# Reading a nanobody interface against a Brassica zinc-binding domain, mutation by mutation

The target is a reverse transcriptase zinc-binding domain-containing protein from Brassica, and the sequence below may be one domain of a longer protein. Domains of this kind are common in plant genomes, often in sequences related to retrotransposons.

Target sequence: MNISPSCFLCDAAVEDRTHLFLNCEVSEGIWNLVLHRLGYSFRAFHTWTSFTEWVSLRDTVTSRTLKRLVAQATITNIWMERNSRLHVGEARSPATIFRLIDRFIKDVILGKRKLKKFQPLMQLWIRFE

The binder is a nanobody of 117 residues, numbered straight along the chain rather than by an antibody scheme.

Starting sequence: QVQLVESGGGLVQAGGSLRLSCAASGIFIIFFNMAWYRQDPGKQRALVARIKFDGSTEYDDSVKGRFTISRDNAKNTVHLQMNSLKPEDTAVYYCNAYDILLEENYWGQGTQVTVSS

Backbone model:
Amino acid sequence: MNISPSCFLCDAAVEDRTHLFLNCEVSEGIWNLVLHRLGYSFRAFHTWTSFTEWVSLRDTVTSRTLKRLVAQATITNIWMERNSRLHVGEARSPATIFRLIDRFIKDVILGKRKLKKFQPLMQLWIRFE
Amino acid sequence: QVQLVESGGGLVQAGGSLRLSCAASGIFIIFFNMAWYRQDPGKQRALVARIKFDGSTEYDDSVKGRFTISRDNAKNTVHLQMNSLKPEDTAVYYCNAYDILLEENYWGQGTQVTVSS
């Protein structure tokens, strides 16, 4: 099957993993919302290298455990939206996708509330609501 | 659903080389510690090589200098380059993915490596 090289999210550039997850205008919109919620002043990642470094880094802004959960949730939901557009053809806004991410993160944190590393995460996640 | 599919096993003469590959679906390996384990009949699986989330590696002493683990996060694959193979390296090799956040393991079905003298 010949698949269009255009990105299914923005239809404006060649779809590769760096573009799809990081540089697409839809994905940047989602990252802006996610990063603001975590307490960062930067709005997006521009390279896969900077993203992977950020996920691994311990910093003073938030918990590395929360960063990993949020990164995983965000990447998964971008992929799900891309596949939904492929199969159904309906597009969701970055704000709508963010609400799905927010619900998923809250559900995971609540479901794992007995684990020590998850106990502080809800306070951190809702800090900038 | 999570799938890890190993390939690249087979029969090789001592001193030869093989390259094992593990293709992952249902997960993004960027969020996982990836590893190769081996299993001998009647024994528990034993670590051969690990490449962690942060890119650091560790190897069993018996394979240091001969085996190299690598990951390609963009292609969602992990590899084990096996050089200077010995009959003692004969085993079933398994790809493993460990979610450091959720503390969950995923395993492939294994690939046979046989090294003849």

Everything said here about structure or binding comes out of a prediction model; none of it was measured in a laboratory.

The site is a helical surface on the target, with greasy residues (Phe21, Phe51, Leu69, Ile75, Trp79, Phe118) and basic ones (Arg68, Lys112, Lys117) close together. In the starting model, the nanobody's CDR1 covered Phe21, Phe51, Ile75 and Trp79 through Phe28, Ile30 and Phe31. Phe53 in CDR2 sat by Val55 and Arg68. In CDR3, Ile100, Leu101 and Leu102 lay along Arg68, Leu69, Lys112 and Phe118, while Glu103 formed a salt bridge with Lys117. Each round below was compared with the parent sequence, meaning the best design up to that point.

## 1. Ile30→Met, Phe53→Ile, Leu102→Phe

This round touched all three CDRs. Ile30 in CDR1 rested on the target's Phe51 and Thr52, Phe53 in CDR2 on Val55 and Arg68, and Leu102 in CDR3 on Lys112 alone.

Predicted affinity rose, and the triple mutant became the parent sequence. Met30 now reached Trp48 and Val55 as well as Phe51 and Thr52. Ile53 kept only Arg68, and Phe102 moved to Gln72 and Phe104. Elsewhere, Phe28 lost Trp79 and the backbone of Ile100 lost its hydrogen bond to Lys117. The larger aromatic at 102 may have helped by covering more greasy surface, but the three mutations came together and can't be credited separately.

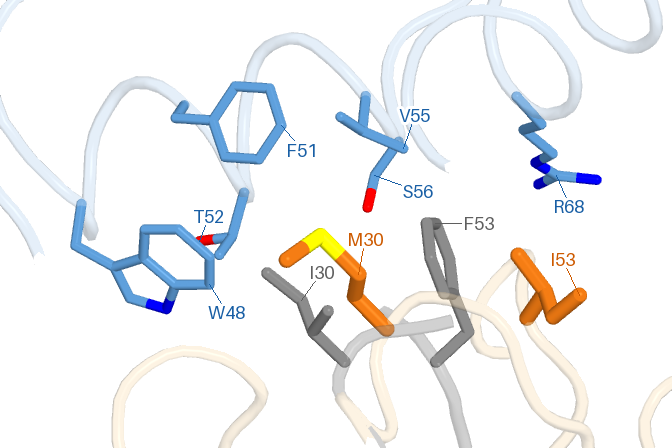
Close-up of Ile30→Met and Phe53→Ile, with the old side chains in gray, the new ones in orange and target residues Trp48, Phe51, Thr52, Val55, Ser56 and Arg68 in blue. In every panel, a dashed line is a polar contact in that particular model; the text counts only contacts that most of the models share.

## 2. Met30→Ile

This mutation put the original isoleucine back at position 30, with the other two changes left in place. Met30 was touching the target's Trp48, Phe51, Thr52 and Val55.

Predicted affinity rose again, and the parent sequence now carried Ile30. The new side chain touched only Trp48 and Phe51, yet Phe28 regained Trp79, and Ile100 regained both Arg68 and its backbone hydrogen bond to Lys117. Asp99 lost a hydrogen bond to Gln72, and Phe102 let go of Phe104. A plausible reading is that the more compact, stiffer isoleucine let its neighbors settle better, so fewer contacts at one position didn't mean a worse interface.

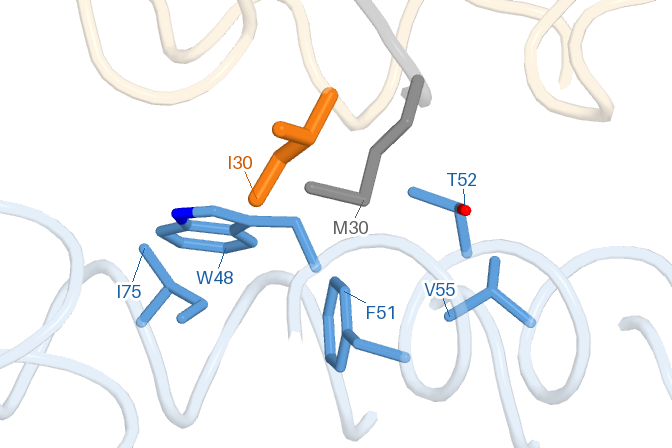
Close-up of Met30→Ile with target residues Trp48, Phe51, Thr52, Val55 and Ile75.

## 3. Phe28→Tyr, Ile30→Trp, Phe31→Ser

Three CDR1 residues changed at once. Phe28 lay against the target's Phe21, Ile75 and Trp79; Ile30 against Trp48 and Phe51; Phe31 against Phe51, Ala71, Gln72 and Ile75.

Predicted affinity fell sharply, and the parent sequence stayed. The model gave no trustworthy placement for the variant, so there are no new contacts to compare. Serine is small and polar, which probably suited the greasy surroundings of position 31 poorly, but this round can't separate that from the two bulkier changes.

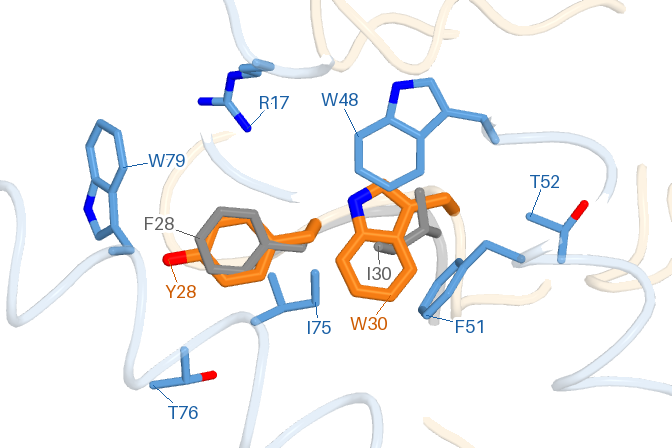
Close-up of Phe28→Tyr and Ile30→Trp, laid onto the earlier design's pose, with target residues Arg17, Trp48, Phe51, Thr52, Ile75, Thr76 and Trp79.

## 4. Leu101→Arg

Leu101, in the middle of CDR3, touched the target's Leu69 and Phe118, and its backbone held a hydrogen bond to Lys117.

The single mutation brought a large fall in predicted affinity, so Leu101 was retained. No dependable pose came back. The likely problem is charge: arginine put a positive group beside greasy residues, in a neighborhood that already held the target's Arg68 and Lys117.

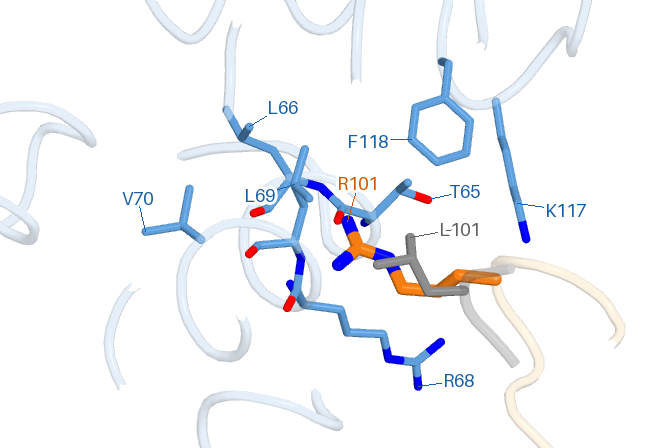
Close-up of Leu101→Arg, laid onto the earlier design's pose, with target residues Thr65, Leu66, Arg68, Leu69, Val70, Lys117 and Phe118.

## 5. Phe31→Val, Asp99→Thr

Phe31 still covered the target's Phe51, Ala71, Gln72 and Ile75. Asp99, at the start of CDR3, made only marginal contact with Gln72.

Predicted affinity dropped by a wide margin, and neither mutation was carried forward. The model couldn't place this variant with confidence. Valine is greasy but much smaller than phenylalanine, so lost coverage around position 31 is a reasonable suspicion, though Asp99→Thr may have contributed.

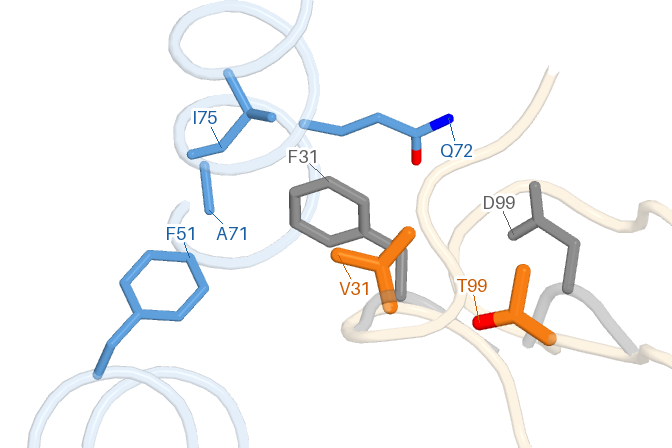
Close-up of Phe31→Val and Asp99→Thr, laid onto the earlier design's pose, with target residues Phe51, Ala71, Gln72 and Ile75.

## 6. Ile100→Phe, Leu101→Val

These neighbors sit at the tip of CDR3. Ile100 touched the target's Arg68, Leu101 touched Leu69 and Phe118, and both had backbone hydrogen bonds to Lys117.

Predicted affinity fell, though less drastically than in the previous round, and the parent sequence was unchanged. Phe100 kept Arg68 and its backbone bond and added contact with Lys117. Val101 touched Arg68 and Leu69 but lost Phe118 and its own backbone bond, while Phe102 gained Leu69. The shorter side chain at 101 may explain the loss of Phe118, but the pair wasn't separated.

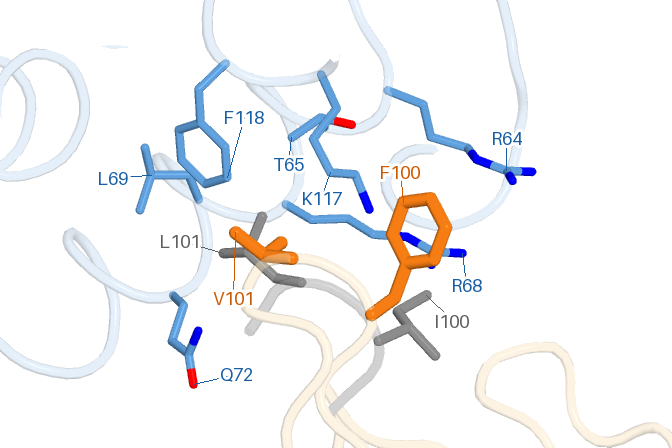
Close-up of Leu101→Val and Ile100→Phe with target residues Arg64, Thr65, Arg68, Leu69, Gln72, Lys117 and Phe118.

## 7. Phe31→Asp, Phe102→Met

Phe31 held its usual place over the target's Phe51, Ala71, Gln72 and Ile75. Phe102 was packed against Val108, Lys112 and Phe118.

The pair caused a steep fall in predicted affinity, and both phenylalanines stayed. The variant had no reliable pose. A negative charge in the greasy surroundings of position 31 is the likelier culprit, but the effect of Met102 is unknown.

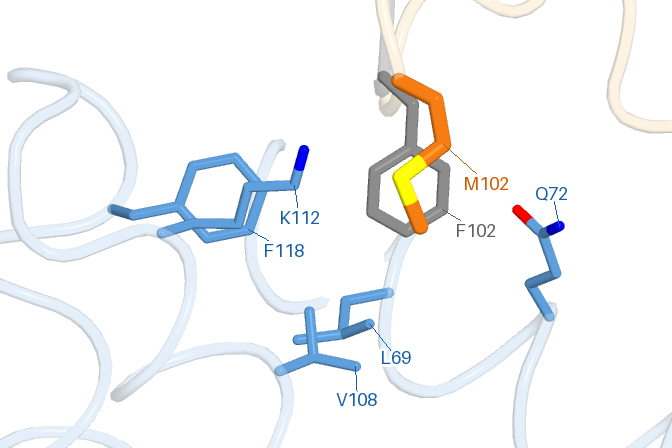
Close-up of Phe102→Met, laid onto the earlier design's pose, with target residues Leu69, Gln72, Val108, Lys112 and Phe118.

## 8. Phe31→Thr

This time position 31 changed alone. The phenylalanine being replaced touched the target's Phe51, Ala71, Gln72 and Ile75.

Predicted affinity fell heavily, and Phe31 stayed in the parent sequence. Again the model found no confident arrangement. With no second mutation to share the blame, this is the clearest sign so far that a small, partly polar side chain doesn't replace what phenylalanine covered here.

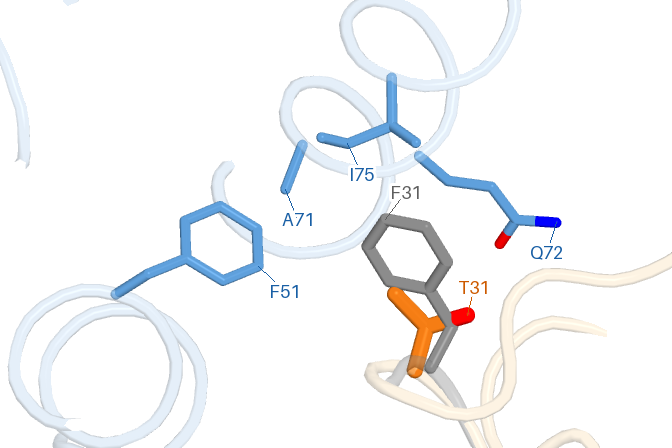
Close-up of Phe31→Thr, laid onto the earlier design's pose, with target residues Phe51, Ala71, Gln72 and Ile75.

## 9. Phe31→Met

The same residue with the same four target neighbors was changed once more, now to a long, flexible, greasy side chain with no ring.

Predicted affinity rose, and Met31 entered the parent sequence. It kept Phe51, Ala71, Gln72 and Ile75 and added Arg68, while the nanobody's Asn73 picked up Trp48. Position 31 seems to need length and greasiness rather than an aromatic ring, which also fits the poor results with serine, valine, aspartate and threonine.

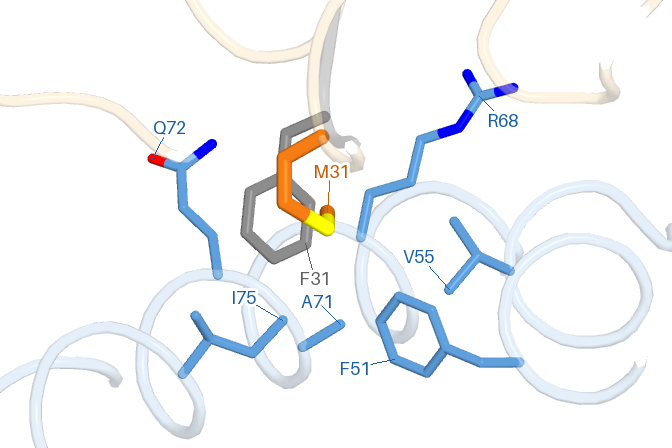
Close-up of Phe31→Met with target residues Phe51, Val55, Arg68, Ala71, Gln72 and Ile75.

## 10. Asp54→Ser, Asp99→Leu, Phe102→Glu

Asp54 in CDR2 only grazed the target's Ser56, and Asp99 only grazed Gln72. Phe102 did much more, covering Val108, Lys112 and Phe118.

A large drop in predicted affinity followed, and the parent sequence stood. No believable pose was returned. Glutamate could in principle attract Lys112, but it would give up greasy contact with Val108 and Phe118, which may have cost more. The other two mutations leave that open.

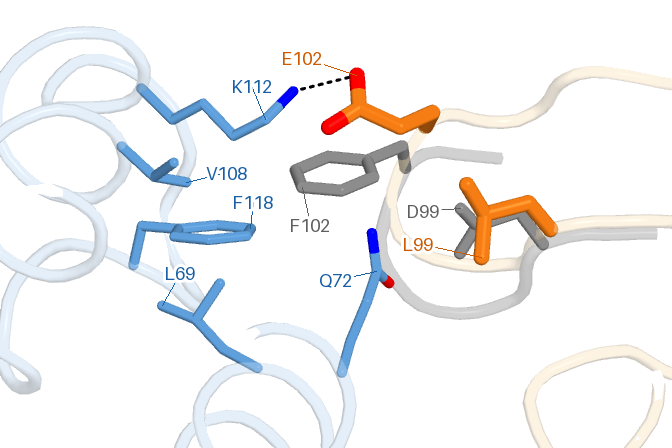
Close-up of Phe102→Glu and Asp99→Leu with target residues Leu69, Gln72, Val108, Lys112 and Phe118.

## 11. Ile53→Leu, Phe102→Tyr, Glu103→Gln

Ile53 made light contact with the target's Thr52, Val55 and Ser56. Phe102 sat on Val108, Lys112 and Phe118, and Glu103 held its salt bridge with Lys117.

Predicted affinity fell, and none of the three was kept. Leu53 settled on Val55, Tyr102 kept Val108 and Lys112 but lost Phe118, and Gln103 was left with only a slight touch on Lys117. Glutamine has no charge, so the lost salt bridge is a likely contributor, though not an isolated one.

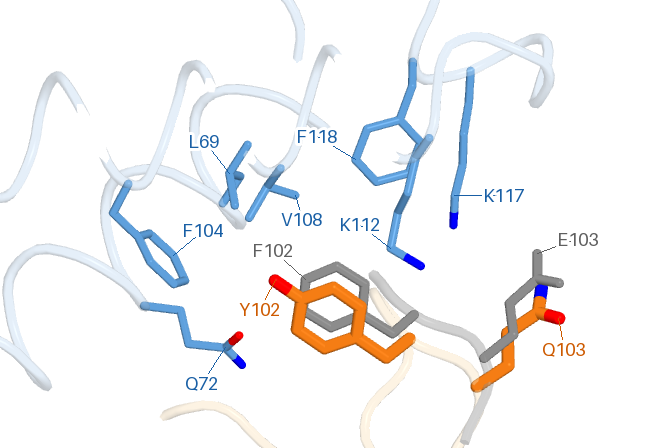
Close-up of Phe102→Tyr and Glu103→Gln with target residues Leu69, Gln72, Phe104, Val108, Lys112, Lys117 and Phe118.

## 12. Asp54→Glu, Phe102→Tyr

Tyrosine returned at 102, this time with a longer acid at 54. Asp54 was still only brushing the target's Ser56, and Phe102 still covered Val108, Lys112 and Phe118.

Predicted affinity stayed about level, so the parent sequence was left as it was. Tyr102 kept all three of its predecessor's contacts, Glu54 lightly met Thr52 and Ser56, and Asp99 gained a hydrogen bond to Gln72. Tyrosine is close to phenylalanine in size and also aromatic, which probably explains why it was tolerated here.

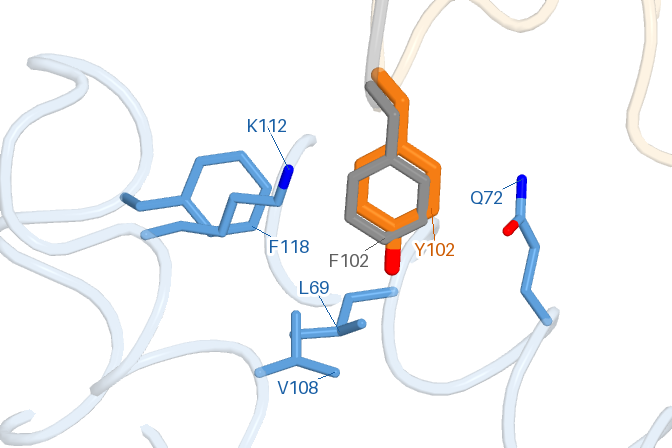
Close-up of Phe102→Tyr with target residues Leu69, Gln72, Val108, Lys112 and Phe118.

## 13. Phe28→Pro, Leu101→Pro

Two greasy residues became prolines, one in CDR1 and one in CDR3. Phe28 rested on the target's Phe21, Ile75 and Trp79. Leu101 touched Leu69 and Phe118, with its backbone bonded to Lys117.

Predicted affinity rose, and both prolines joined the parent sequence. Pro28 touched Thr76 and Trp79. Pro101 met Arg68, Leu69 and Gln72 and kept the backbone hydrogen bond. Ile30 swapped Phe51 and Thr52 for Arg17 and Phe21, Met31 gained Trp48, and Asn73 lost it. The smaller residue at 28 may have made room for Ile30 to reach Phe21, but this round doesn't show which proline mattered more.

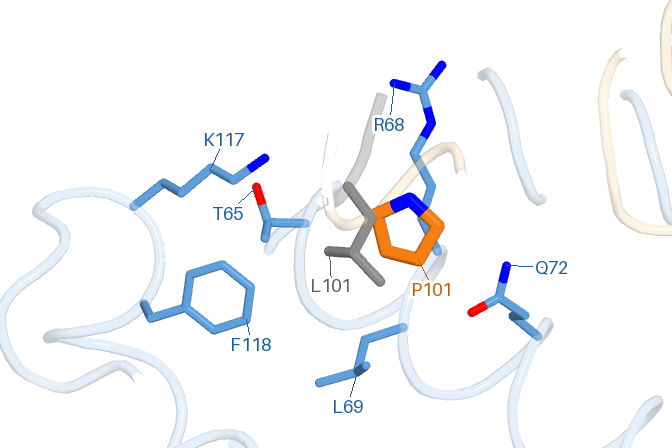
Close-up of Leu101→Pro with target residues Thr65, Arg68, Leu69, Gln72, Lys117 and Phe118.

## 14. Pro28→Tyr

Pro28, resting on the target's Thr76 and Trp79, was replaced on its own by a large aromatic.

Predicted affinity fell a long way, and Pro28 remained. The model offered no firm pose. Tyrosine is much bulkier than proline, so crowding at this edge is a fair guess, but without a pose it is only a guess.

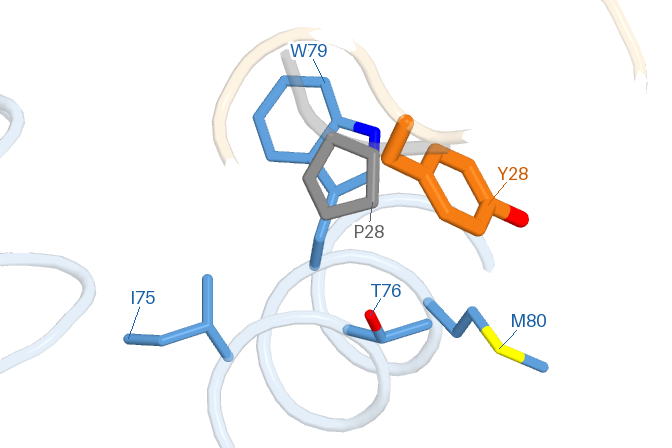
Close-up of Pro28→Tyr with target residues Ile75, Thr76, Trp79 and Met80.

## 15. Ile53→Phe

This put the starting residue back at position 53. Ile53 was touching the target's Thr52, and its backbone held a hydrogen bond to Trp48.

Predicted affinity fell sharply, and Ile53 stayed. Phe53 touched Thr52 and Val55, but the backbone bond to Trp48 was gone. Met31 also lost Trp48, and the nanobody's Asn76 lost Trp79. The larger ring probably disturbed the fit around it, so the extra contact with Val55 came at a price.

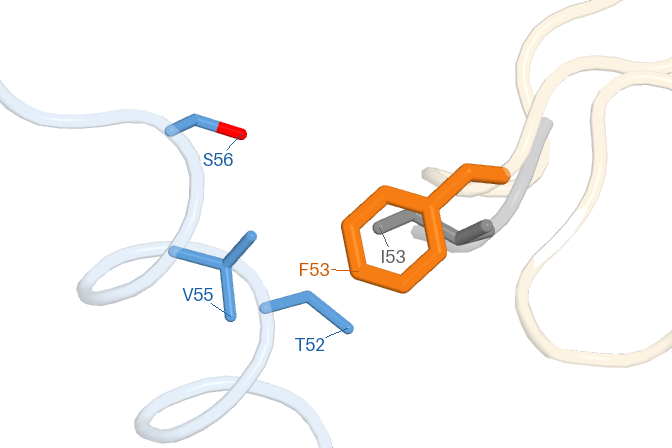
Close-up of Ile53→Phe with target residues Thr52, Val55 and Ser56.

## 16. Asp99→Asn, Pro101→Leu, Phe102→Leu

All three mutations fell in CDR3. Asp99 had a hydrogen bond to the target's Gln72. Pro101 touched Arg68, Leu69 and Gln72 and had its backbone bonded to Lys117. Phe102 covered Leu69, Val108, Lys112 and Phe118.

The result was a large fall in predicted affinity, and the parent sequence held. Asn99 kept its bond to Gln72. Leu101 lost Gln72 and the backbone bond, and Leu102 touched only Lys112. The nanobody's Glu104 gained a salt bridge with Lys112, while Phe32 lost Gln72 and Ile53 lost its backbone bond to Trp48. Leucine's smaller, non-aromatic side chain probably covered less at 102, though the change at 101 may matter as much.

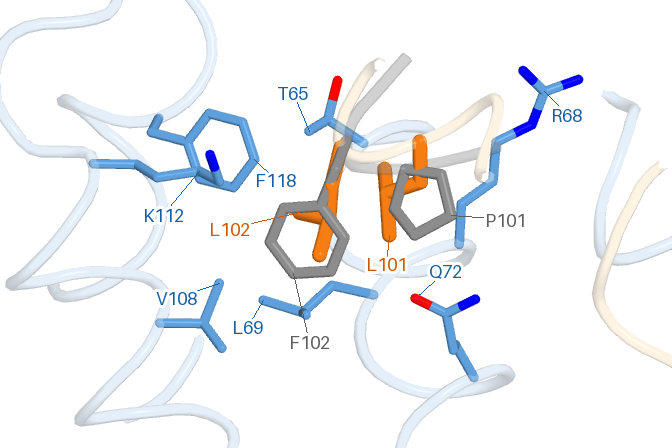
Close-up of Pro101→Leu and Phe102→Leu with target residues Thr65, Arg68, Leu69, Gln72, Val108, Lys112 and Phe118.

## 17. Pro28→Phe

The starting phenylalanine went back in at position 28, with everything else unchanged. Pro28 was touching the target's Thr76 and Trp79.

Predicted affinity fell steeply, and Pro28 was kept. Phe28 itself touched more of the target: Arg17, Phe21, Ile75 and Trp79. But Ile30 lost Arg17 and Phe21 and returned to Thr52, and Met31 lost Trp48. The backbone of Ala74 gained a hydrogen bond to Arg17. The bulky ring seems to have taken the space Ile30 was using.

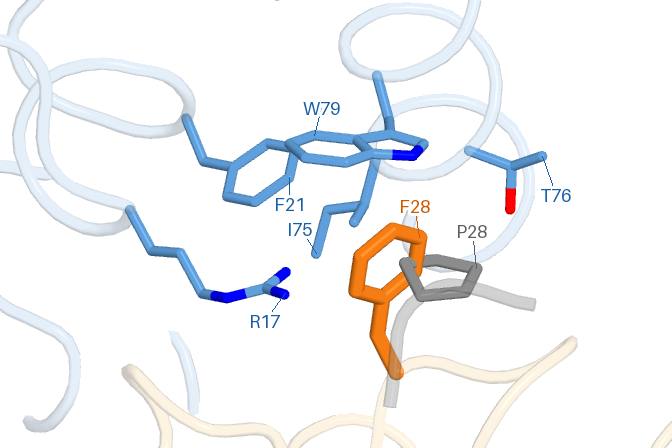
Close-up of Pro28→Phe with target residues Arg17, Phe21, Ile75, Thr76 and Trp79.

## The overall best design

The best design was the parent sequence set in round 13. It differs from the start by Phe28→Pro, Phe31→Met, Phe53→Ile, Leu101→Pro and Leu102→Phe, and its predicted affinity rose by a large margin over the start.

Final sequence: QVQLVESGGGLVQAGGSLRLSCAASGIPIIMFNMAWYRQDPGKQRALVARIKIDGSTEYDDSVKGRFTISRDNAKNTVHLQMNSLKPEDTAVYYCNAYDIPFEENYWGQGTQVTVSS

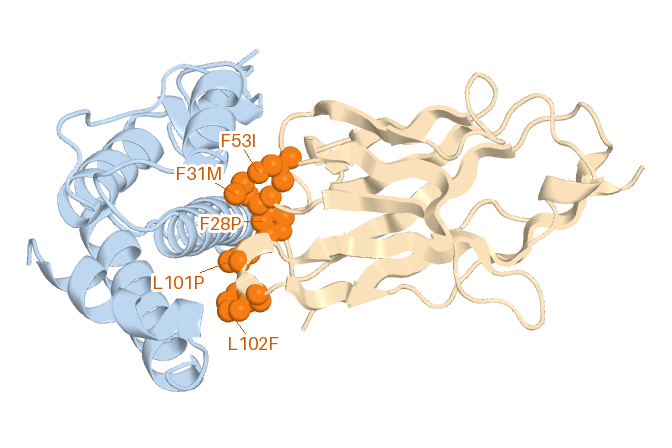
The whole final complex, with the target in pale blue, the binder in pale orange and the side chains that differ from the start shown as orange spheres.

## What this target wants from a binder

The predictions favor a greasy CDR1 in which each residue has the right bulk. Position 31 needed a long greasy side chain: methionine did better than phenylalanine over Phe51, Ala71, Gln72 and Ile75, and threonine alone failed badly. Position 28 favored compact proline beside Thr76 and Trp79, since both tyrosine and phenylalanine were far worse once the rest of the final design was in place. Position 30 favored isoleucine over methionine; tryptophan was seen only in a failed triple mutant.

In CDR2, the predictions favor isoleucine at 53, with its backbone bonded to Trp48. Phenylalanine there was much worse in the late design, while leucine was tested only alongside other changes.

In CDR3, they favor an aromatic at 102 against Leu69, Val108, Lys112 and Phe118. Phenylalanine was kept and tyrosine looked tolerable, while methionine, glutamate and leucine appeared only in combinations that failed. Position 101 favored an uncharged residue, and arginine was a clear failure. Proline there arrived with Pro28, so its own share is uncertain. Glu103 is worth keeping for its salt bridge with Lys117, and Asp99 for its hydrogen bond to Gln72, although neither was tested alone.

The main things to avoid are small or polar residues at 31, bulky rings at 28 and 53, and added positive charge near Arg68 and Lys117. Counting contacts at a single position can also mislead: Phe28 and Phe53 both touched more of the target than their replacements in the final design, yet the predictions favored the smaller residues that left their neighbors well placed.